Scientist: Two sequences to start from. The target is a single-stranded DNA-binding protein from Tyzzerella, possibly just one domain of it.
Target: MNKSIFSGRLTANPEIKYSQGVEPIAILNFALAVERKYKKEEEPNVDFVNFVAFGKIAEFISKYCTKGKKIGIIGYLKNKTWKDENNKTKTFTEFIVEEVELLDKKENTENESKGITDEETI
The binder is a minibinder of 85 residues.
Starting binder: GLYDKELEEFLRRNREMAEEGKRIIERIRAEAVRRLENASLEEALEYLREQAKNKVYPALYMMGYGSSEKDFLESEERKLRRRAQ

This is the structural model for those sequences.
Amino acid sequence: MNKSIFSGRLTANPEIKYSQGVEPIAILNFALAVERKYKKEEEPNVDFVNFVAFGKIAEFISKYCTKGKKIGIIGYLKNKTWKDENNKTKTFTEFIVEEVELLDKKENTENESKGITDEETI
Amino acid sequence: GLYDKELEEFLRRNREMAEEGKRIIERIRAEAVRRLENASLEEALEYLREQAKNKVYPALYMMGYGSSEKDFLESEERKLRRRAQ
Repeated sequence: MNKSIFSGRLTANPEIKYSQGVEPIAILNFALAVERKYKKEEEPNVDFVNFVAFGKIAEFISKYCTKGKKIGIIGYLKNKTWKDENNKTKTFTEFIVEEVELLDKKENTENESKGITDEETI
Repeated sequence: GLYDKELEEFLRRNREMAEEGKRIIERIRAEAVRRLENASLEEALEYLREQAKNKVYPALYMMGYGSSEKDFLESEERKLRRRAQ
């Protein structure tokens, strides 16, 4: 089982980009500030978590979210491991977004809060 | 806000990782072109493919291009083939 659930606020404005190839794929790398439930004076109150979204979810977040926006994420963890020039093992952990939900309420009705899934057919 | 210093350090670390990935890609591209010019297209393509799993793919993840490894590699191969003509 590999499922992860987060809620938090975007650390920066989204910067969407596209893969190279015959049919480019939308890619959004973003991070959330996730508040810790139990605060300790000698420790930070927040954790920063890196996420990756692809396709429609990437475009949705890029279109409707800005720095400080609170969103909910369902996804899964993916590690990447390699060796650097000094033959030292390096690990990069990221969370792949499968579902997103806007958690902030808006005063006007121009755009309602929306949630989407990555897709329904994998 | 209350975590501005931690946020700035986190963002800086992410930017540095992306720049490292970019430098790795640039070195690999330069070497592939050098092999194209000094040996052959086949040797350049073989070099690029040999670098894929352990260098190119990790560098792409560092730059935030994860899951687009195949598209990237195909694009780089296409660029080498065009340069050979």
Where does the binder sit?

Colleague: On a face built from β-strands and the loops beside them. The strands offer small and greasy side chains, the target's Ala31, Ala33, Val46, Phe48 and Phe92, with Asn50 among them. Near one edge lie the target's Lys78, Lys80 and Trp82; near another, a loop carries Glu41, Glu42, Glu43 and Pro44. A further loop holds Lys17, Ser19 and Gln20. The binder lays its helix 1 along the strands, while helix 3, the loop after it and the start of helix 4 cover the rest.

Scientist: How far can the answers be trusted?

Colleague: They are predictions. The structures are modelled, and a computation, not an experiment, judges how each change affects binding. Each variant is compared with the template, meaning the best design so far.

Scientist: The first trial is E6D, in helix 1 of the binder. Glu6 packs against the target's Phe48. Does the E6D variant bind less well than the template?

Colleague: No, it is predicted to bind just as well, and the template stays as it is. Asp6 still packs on the target's Phe48. The likely reason is that the two side chains are so alike: one carbon shorter, same negative charge.

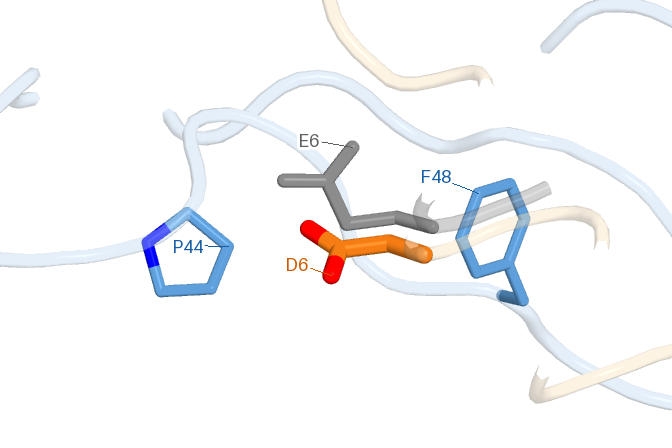
E6D on the binder, with the old side chain gray, the new one orange, and the target's Pro44 and Phe48 blue. Here and below, any dashes link polar atoms that lie close in one sampled model; the text follows the consensus of the predictions, so the two can differ.

Scientist: Next is F10N, also in helix 1. Phe10 packs on the target's Ala31, Phe48 and Asn50. What is the effect on affinity?

Colleague: Predicted affinity decreases, so Phe10 stays in the template. The model doesn't settle on a position for Asn10, so no new contacts can be described. A plausible reading is that a small polar side chain can't replace the broad nonpolar surface of Phe against Ala31 and Phe48.

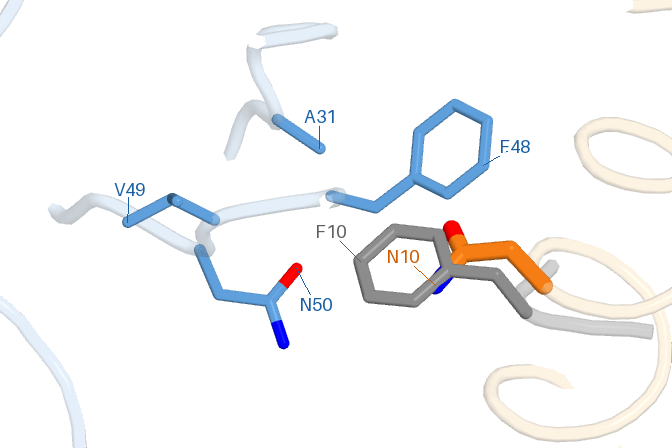
F10N on the binder, with the target's Ala31, Phe48, Val49 and Asn50.

Scientist: K79M is in helix 4, where Lys79 only grazes the target's Gln20. Does it weaken or strengthen the grip?

Colleague: Neither; the modelled grip is essentially unchanged, and the template keeps Lys79. Met79 makes no lasting contact with the target. With so little touching before or after, there was probably little to lose.

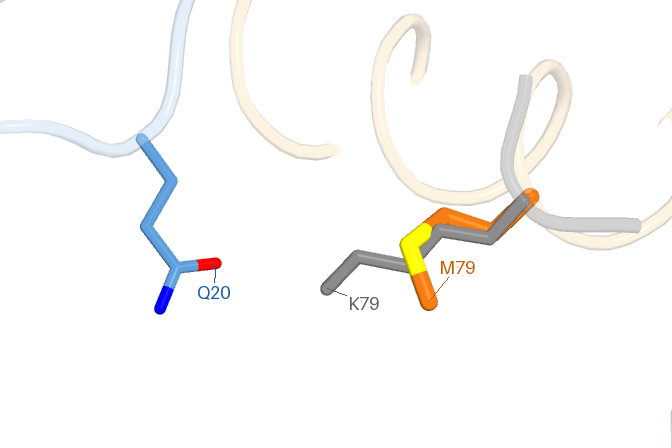
K79M on the binder, with the target's Gln20.

Scientist: How does L11Q look for binding? Leu11 of the binder, in helix 1, makes only slight contact with the target's Thr11.

Colleague: Promising: binding is predicted to improve, and L11Q enters the template. The side chain of Gln11 now hydrogen-bonds to the backbone of the target's Thr11. Leu has no polar group to offer there, so the gain probably comes from that new bond.

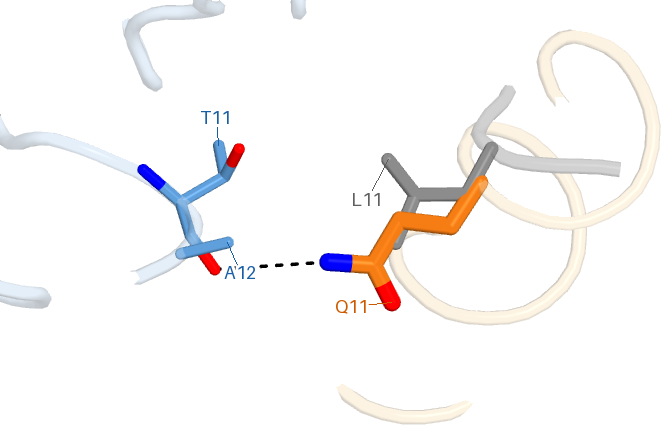
L11Q on the binder, with the target's Thr11 and Ala12.

Scientist: With Gln11 in place, the next trial is S75N in helix 4. Ser75 lightly touches the target's Gln20. How should this variant be ranked against the template?

Colleague: Level with it, by the prediction, so Ser75 remains. Asn75 touches Gln20 just as lightly. One small polar side chain replaces another at the fringe of the interface, which fits the lack of change.

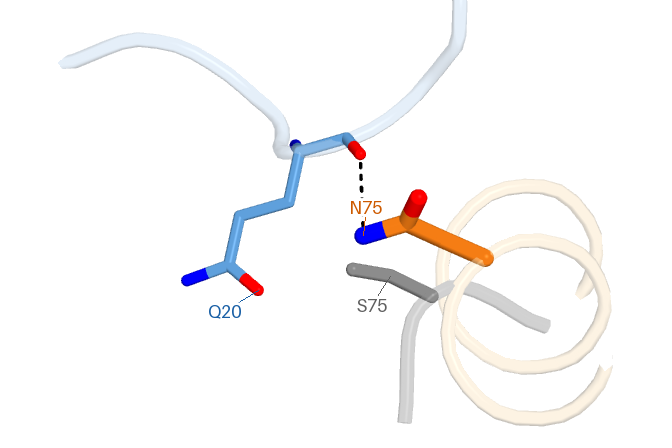
S75N on the binder, with the target's Gln20.

Scientist: R29H changes the far part of helix 1, where Arg29 also makes only a passing contact with the target's Gln20. Does the variant bind less well than the template?

Colleague: No, just as well, according to the model, and the template is unchanged. His29 has no stable contact with the target. Arg29 was apparently contributing little, despite its charge and length.

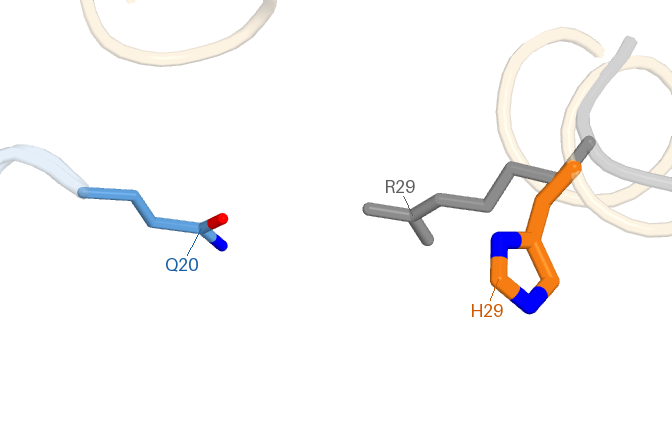
R29H on the binder, with the target's Gln20.

Scientist: S67D lies in the loop between helices 3 and 4. Ser67 packs on the target's Phe54. What happens to affinity?

Colleague: No discernible effect is predicted, and Ser67 stays. Asp67 keeps the packing on Phe54 and adds a salt bridge to the target's Lys78, as opposite charges would allow. Elsewhere, the binder's Tyr3 loses its contact with the target's Asn45. Whether that loss offsets the salt bridge, the contacts alone can't say.

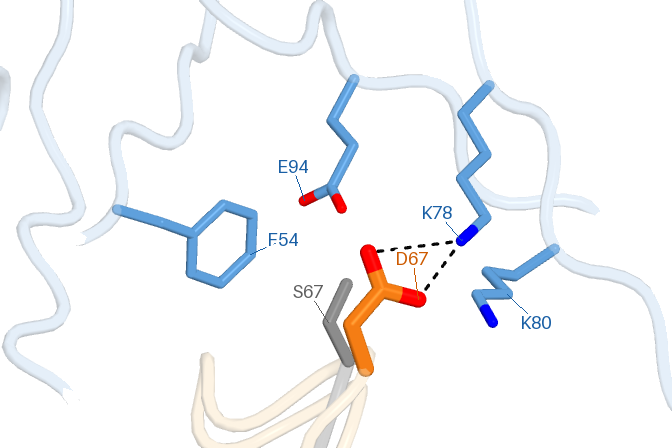
S67D on the binder, with the target's Phe54, Lys78, Lys80 and Glu94.

Scientist: Y65I is in the same loop. Tyr65 packs on the target's Lys17, Ser19 and Ile27. Does the substitution weaken or strengthen the grip?

Colleague: It weakens it, and by a large margin in the prediction, so the template keeps Tyr65. Ile65 makes only a faint contact with Ile27, and the hydrogen bond from the backbone of the binder's Met63 to the target's Lys17 disappears as well. Ile is nonpolar too, but it is smaller and lacks the aromatic ring, which probably leaves much of this patch uncovered.

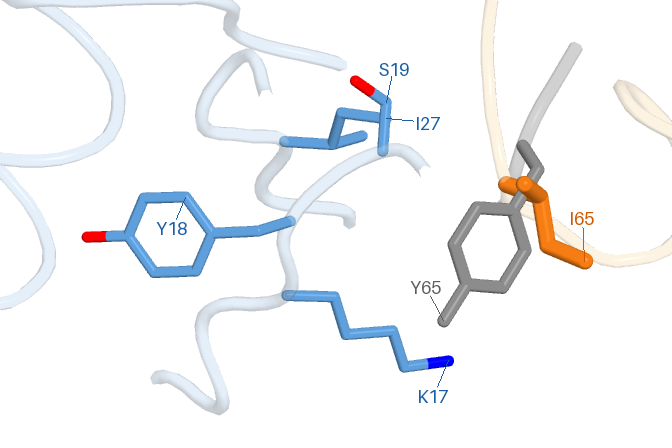
Y65I on the binder, with the target's Lys17, Tyr18, Ser19 and Ile27.

Scientist: Back to position 10 with F10Q. Phe10 still packs on the target's Ala31, Phe48 and Asn50. How does it look for binding?

Colleague: Poor; predicted binding deteriorates strongly, and Phe10 is retained. As with Asn, the model finds no dependable placement for Gln10. Gln is longer than Asn but just as polar, so the problem seems to be the loss of a nonpolar aromatic side chain rather than length alone.

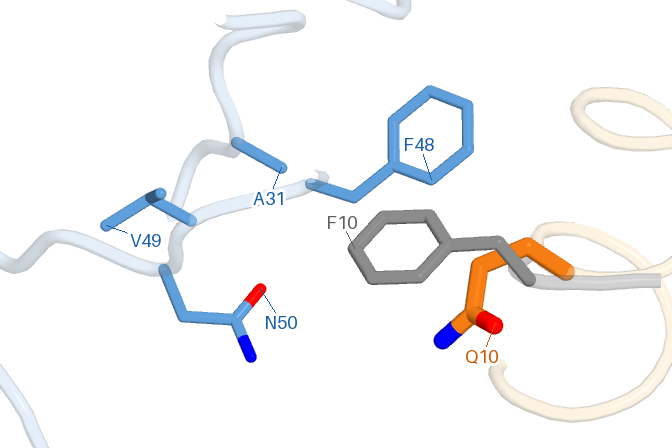
F10Q on the binder, with the target's Ala31, Phe48, Val49 and Asn50.

Scientist: Y61I is in helix 3, where Tyr61 packs on the target's Lys80, Phe92 and Glu94. How should it be ranked against the template?

Colleague: Below it, in the prediction, so Tyr61 stays. Ile61 still packs on Lys80 and Phe92 but no longer reaches Glu94. Its smaller side chain, with neither ring nor hydroxyl, likely covers less of this mixed greasy and charged spot.

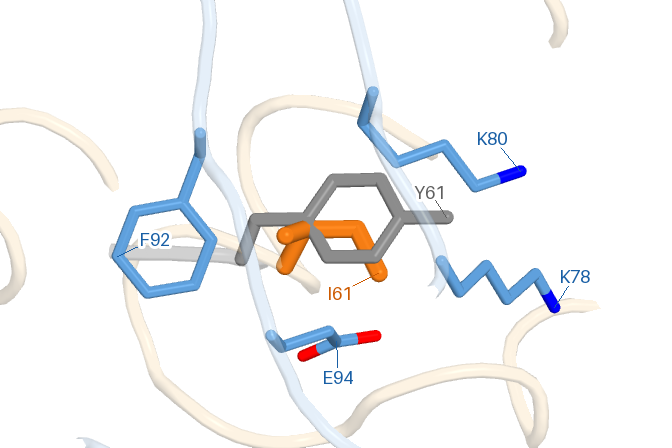
Y61I on the binder, with the target's Lys78, Lys80, Phe92 and Glu94.

Scientist: K79S returns to helix 4, where Lys79 just brushes the target's Gln20. Does the variant bind less well than the template?

Colleague: No, the model expects it to bind just as well, and the template doesn't change. Ser79 has no settled contact with the target. A long nonpolar side chain and a short polar one have now both proved neutral here, which suggests that the position matters little to binding.

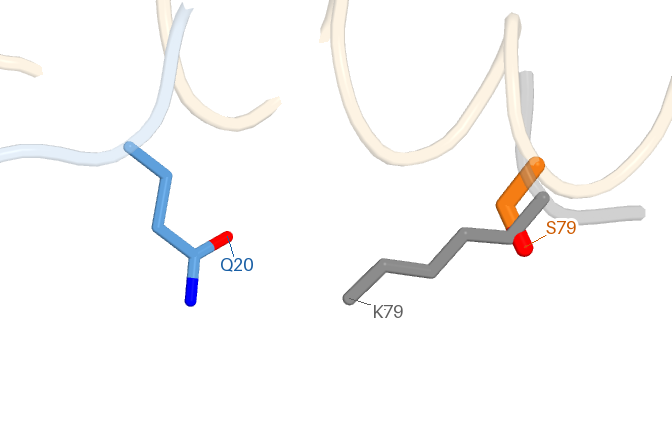
K79S on the binder, with the target's Gln20.

Scientist: N14D is in helix 1. Asn14 hydrogen-bonds to the target's Asn50. What is the effect on affinity?

Colleague: Predicted affinity decreases, and Asn14 is kept. Asp14 hardly meets Asn50, and the hydrogen bond is gone. The binder's Asp71 gains packing on the target's Gly21, but that evidently doesn't compensate. Asp is close to Asn in size, so the likely culprit is the exchange of a neutral amide for a negative charge.

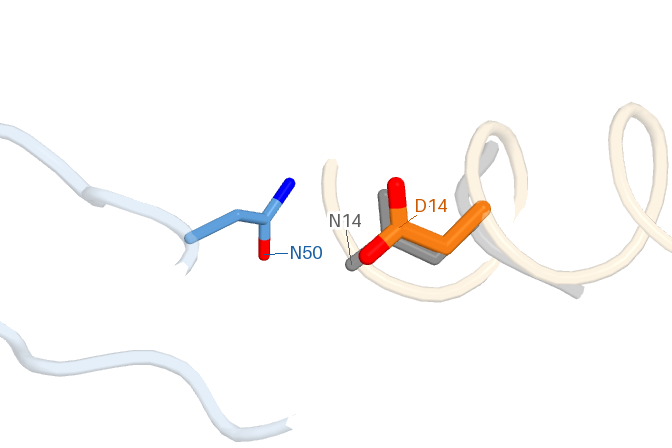
N14D on the binder, with the target's Asn50.

Scientist: F10N comes up again, this time on a template that carries Gln11. Phe10 has the same contacts as before, with the target's Ala31, Phe48 and Asn50. Does the grip weaken or strengthen?

Colleague: It weakens, and the predicted drop is now large. The template keeps Phe10. Asn10 again has no reliable modelled position. The direction matches the earlier trial, and the same loss of nonpolar surface could explain it; why the drop is bigger this time, the contacts don't show.

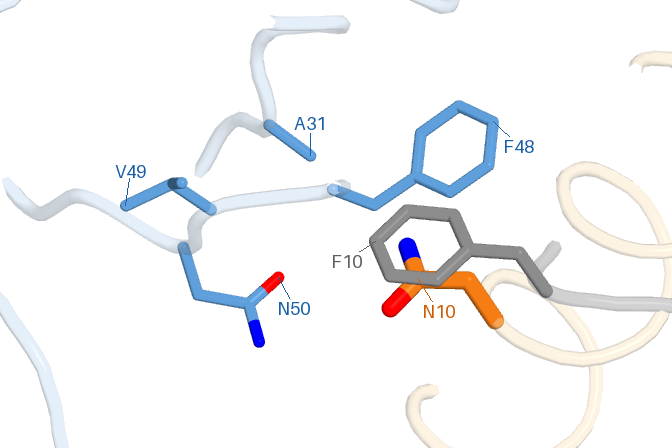
F10N on the binder carrying Gln11, with the target's Ala31, Phe48, Val49 and Asn50.

Scientist: F72Y is near the start of helix 4. Phe72 packs on the target's Gln20. How does it look for binding?

Colleague: Poor; binding is predicted to fall sharply, so Phe72 remains. Tyr72 loses its steady hold on Gln20, and the binder's Tyr65 loses its packing on the target's Ile27, though Asp71 gains contact with Gly21. The two side chains differ only by a hydroxyl, so that added polar group is probably poorly accommodated here.

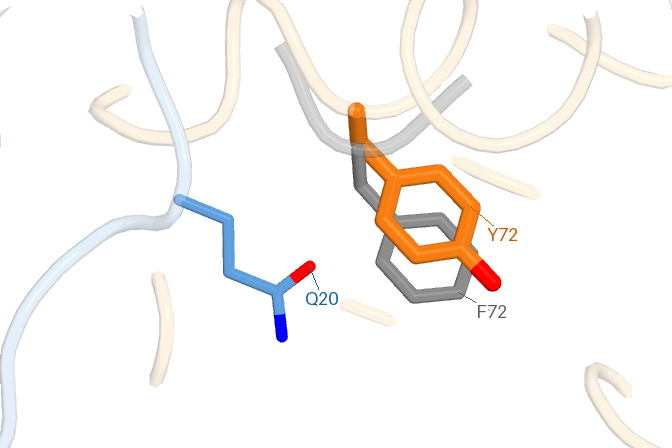
F72Y on the binder, with the target's Gln20.

Scientist: E6A revisits helix 1. In the current template, Glu6 makes only a weak contact with the target's Phe48. How should this variant be ranked?

Colleague: Above the template, by the prediction, and E6A is carried forward. Ala6 packs on the target's Pro44. Nearby, the binder's Leu2 gains contacts with the target's Glu42 and Glu43, and Tyr3 gains Ala33 while giving up Asn45. Removing a negative charge close to the target's acidic loop is a likely reason, and it fits E6D, which kept the charge and changed nothing.

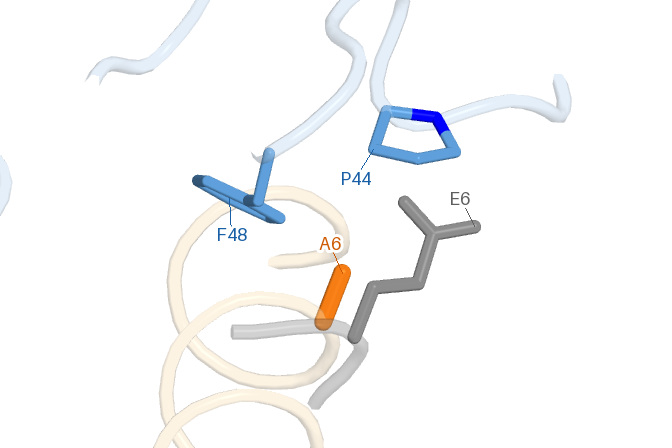
E6A on the binder, with the target's Pro44 and Phe48.

Scientist: S75N is repeated, now with both Gln11 and Ala6 in the template. Ser75 still touches the target's Gln20 only lightly. Does the variant bind less well?

Colleague: No, it is again predicted to bind just as well, and Ser75 stays. Asn75 has the same marginal contact with Gln20. The position seems as indifferent to this exchange as it was before Ala6 came in.

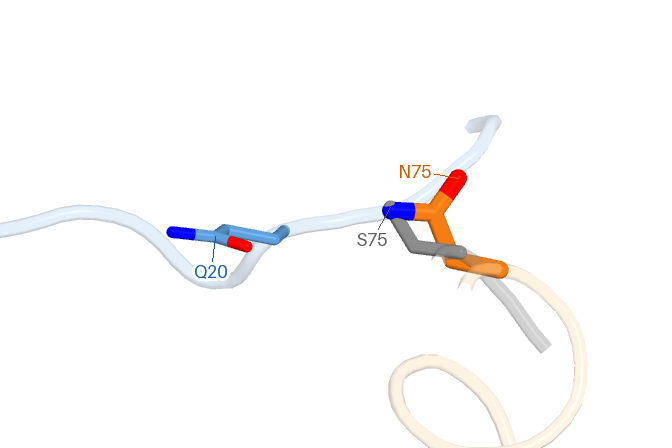
S75N on the binder carrying Gln11 and Ala6, with the target's Gln20.

Scientist: Y57I is in helix 3. Tyr57 has no lasting contact with the target. What does the substitution do to affinity?

Colleague: Predicted affinity increases, and Y57I joins the template. Ile57 packs on the target's Lys80, and the binder's Ala6 now also packs on Phe48. A compact nonpolar side chain probably lies well against the carbon chain of Lys80, where Tyr had found no hold.

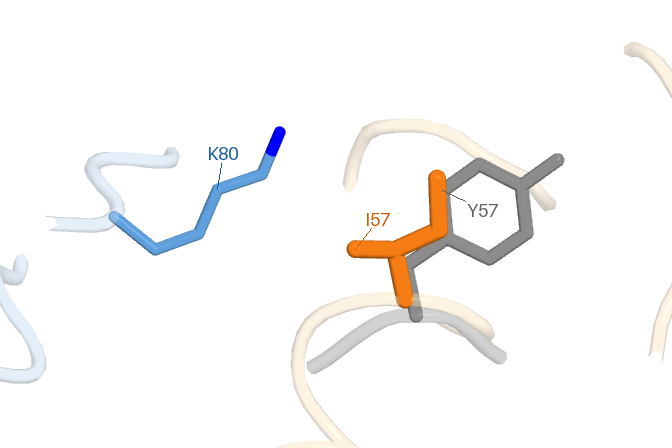
Y57I on the binder, with the target's Lys80.

Scientist: Which design is the overall best, then?

Colleague: The one carrying L11Q + E6A + Y57I, predicted to bind far better than the starting design.
Best design: GLYDKALEEFQRRNREMAEEGKRIIERIRAEAVRRLENASLEEALEYLREQAKNKVIPALYMMGYGSSEKDFLESEERKLRRRAQ

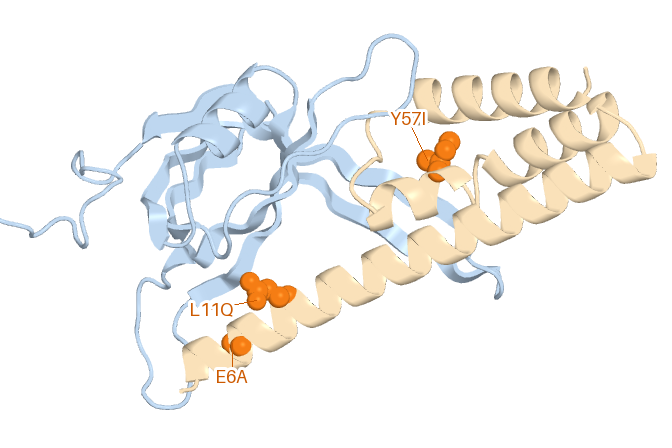
The whole modelled complex, with the target pale blue, the binder pale orange, and the side chains that differ from the start shown as orange spheres.

Scientist: What does this target want from a binder?

Colleague: First, a nonpolar, aromatic centre in helix 1. The predictions favor Phe10 against the target's Ala31 and Phe48, and disfavor Asn or Gln there. Around it, Tyr3 and Leu7 also pack on Phe48, and Met17 packs on Phe92, though none of these three was varied.

Scientist: And the polar positions?

Colleague: They need a specific partner. Asn14 suits the target's Asn50, whereas a negative charge in its place is disfavored. Gln11 does well by bonding to the backbone of the target's Thr11. At position 6, beside the target's acidic loop, small and uncharged Ala is favored over Glu, and Asp is no improvement on Glu.

Scientist: What about the other side of the interface?

Colleague: Large aromatics are favored at two places: Tyr61 over Lys80, Phe92 and Glu94, and Tyr65 over Lys17 and Ile27. Ile falls short at both. Yet Ile beats Tyr at position 57, against Lys80, so bulk helps only where it finds a surface. Phe72 should stay free of the extra hydroxyl. Pro58 packs on Trp82, but it is untested.

Scientist: Where is there freedom?

Colleague: At the edge near Gln20. The changes tried at positions 29, 75 and 79 are all predicted to be neutral, so little seems to be gained there. Position 67 accepts Ser or Asp equally, a reminder that an added salt bridge doesn't guarantee tighter predicted binding. What the predictions favor is to protect the aromatic contacts, match the polar ones, and keep negative charge away from Asn50 and the acidic loop.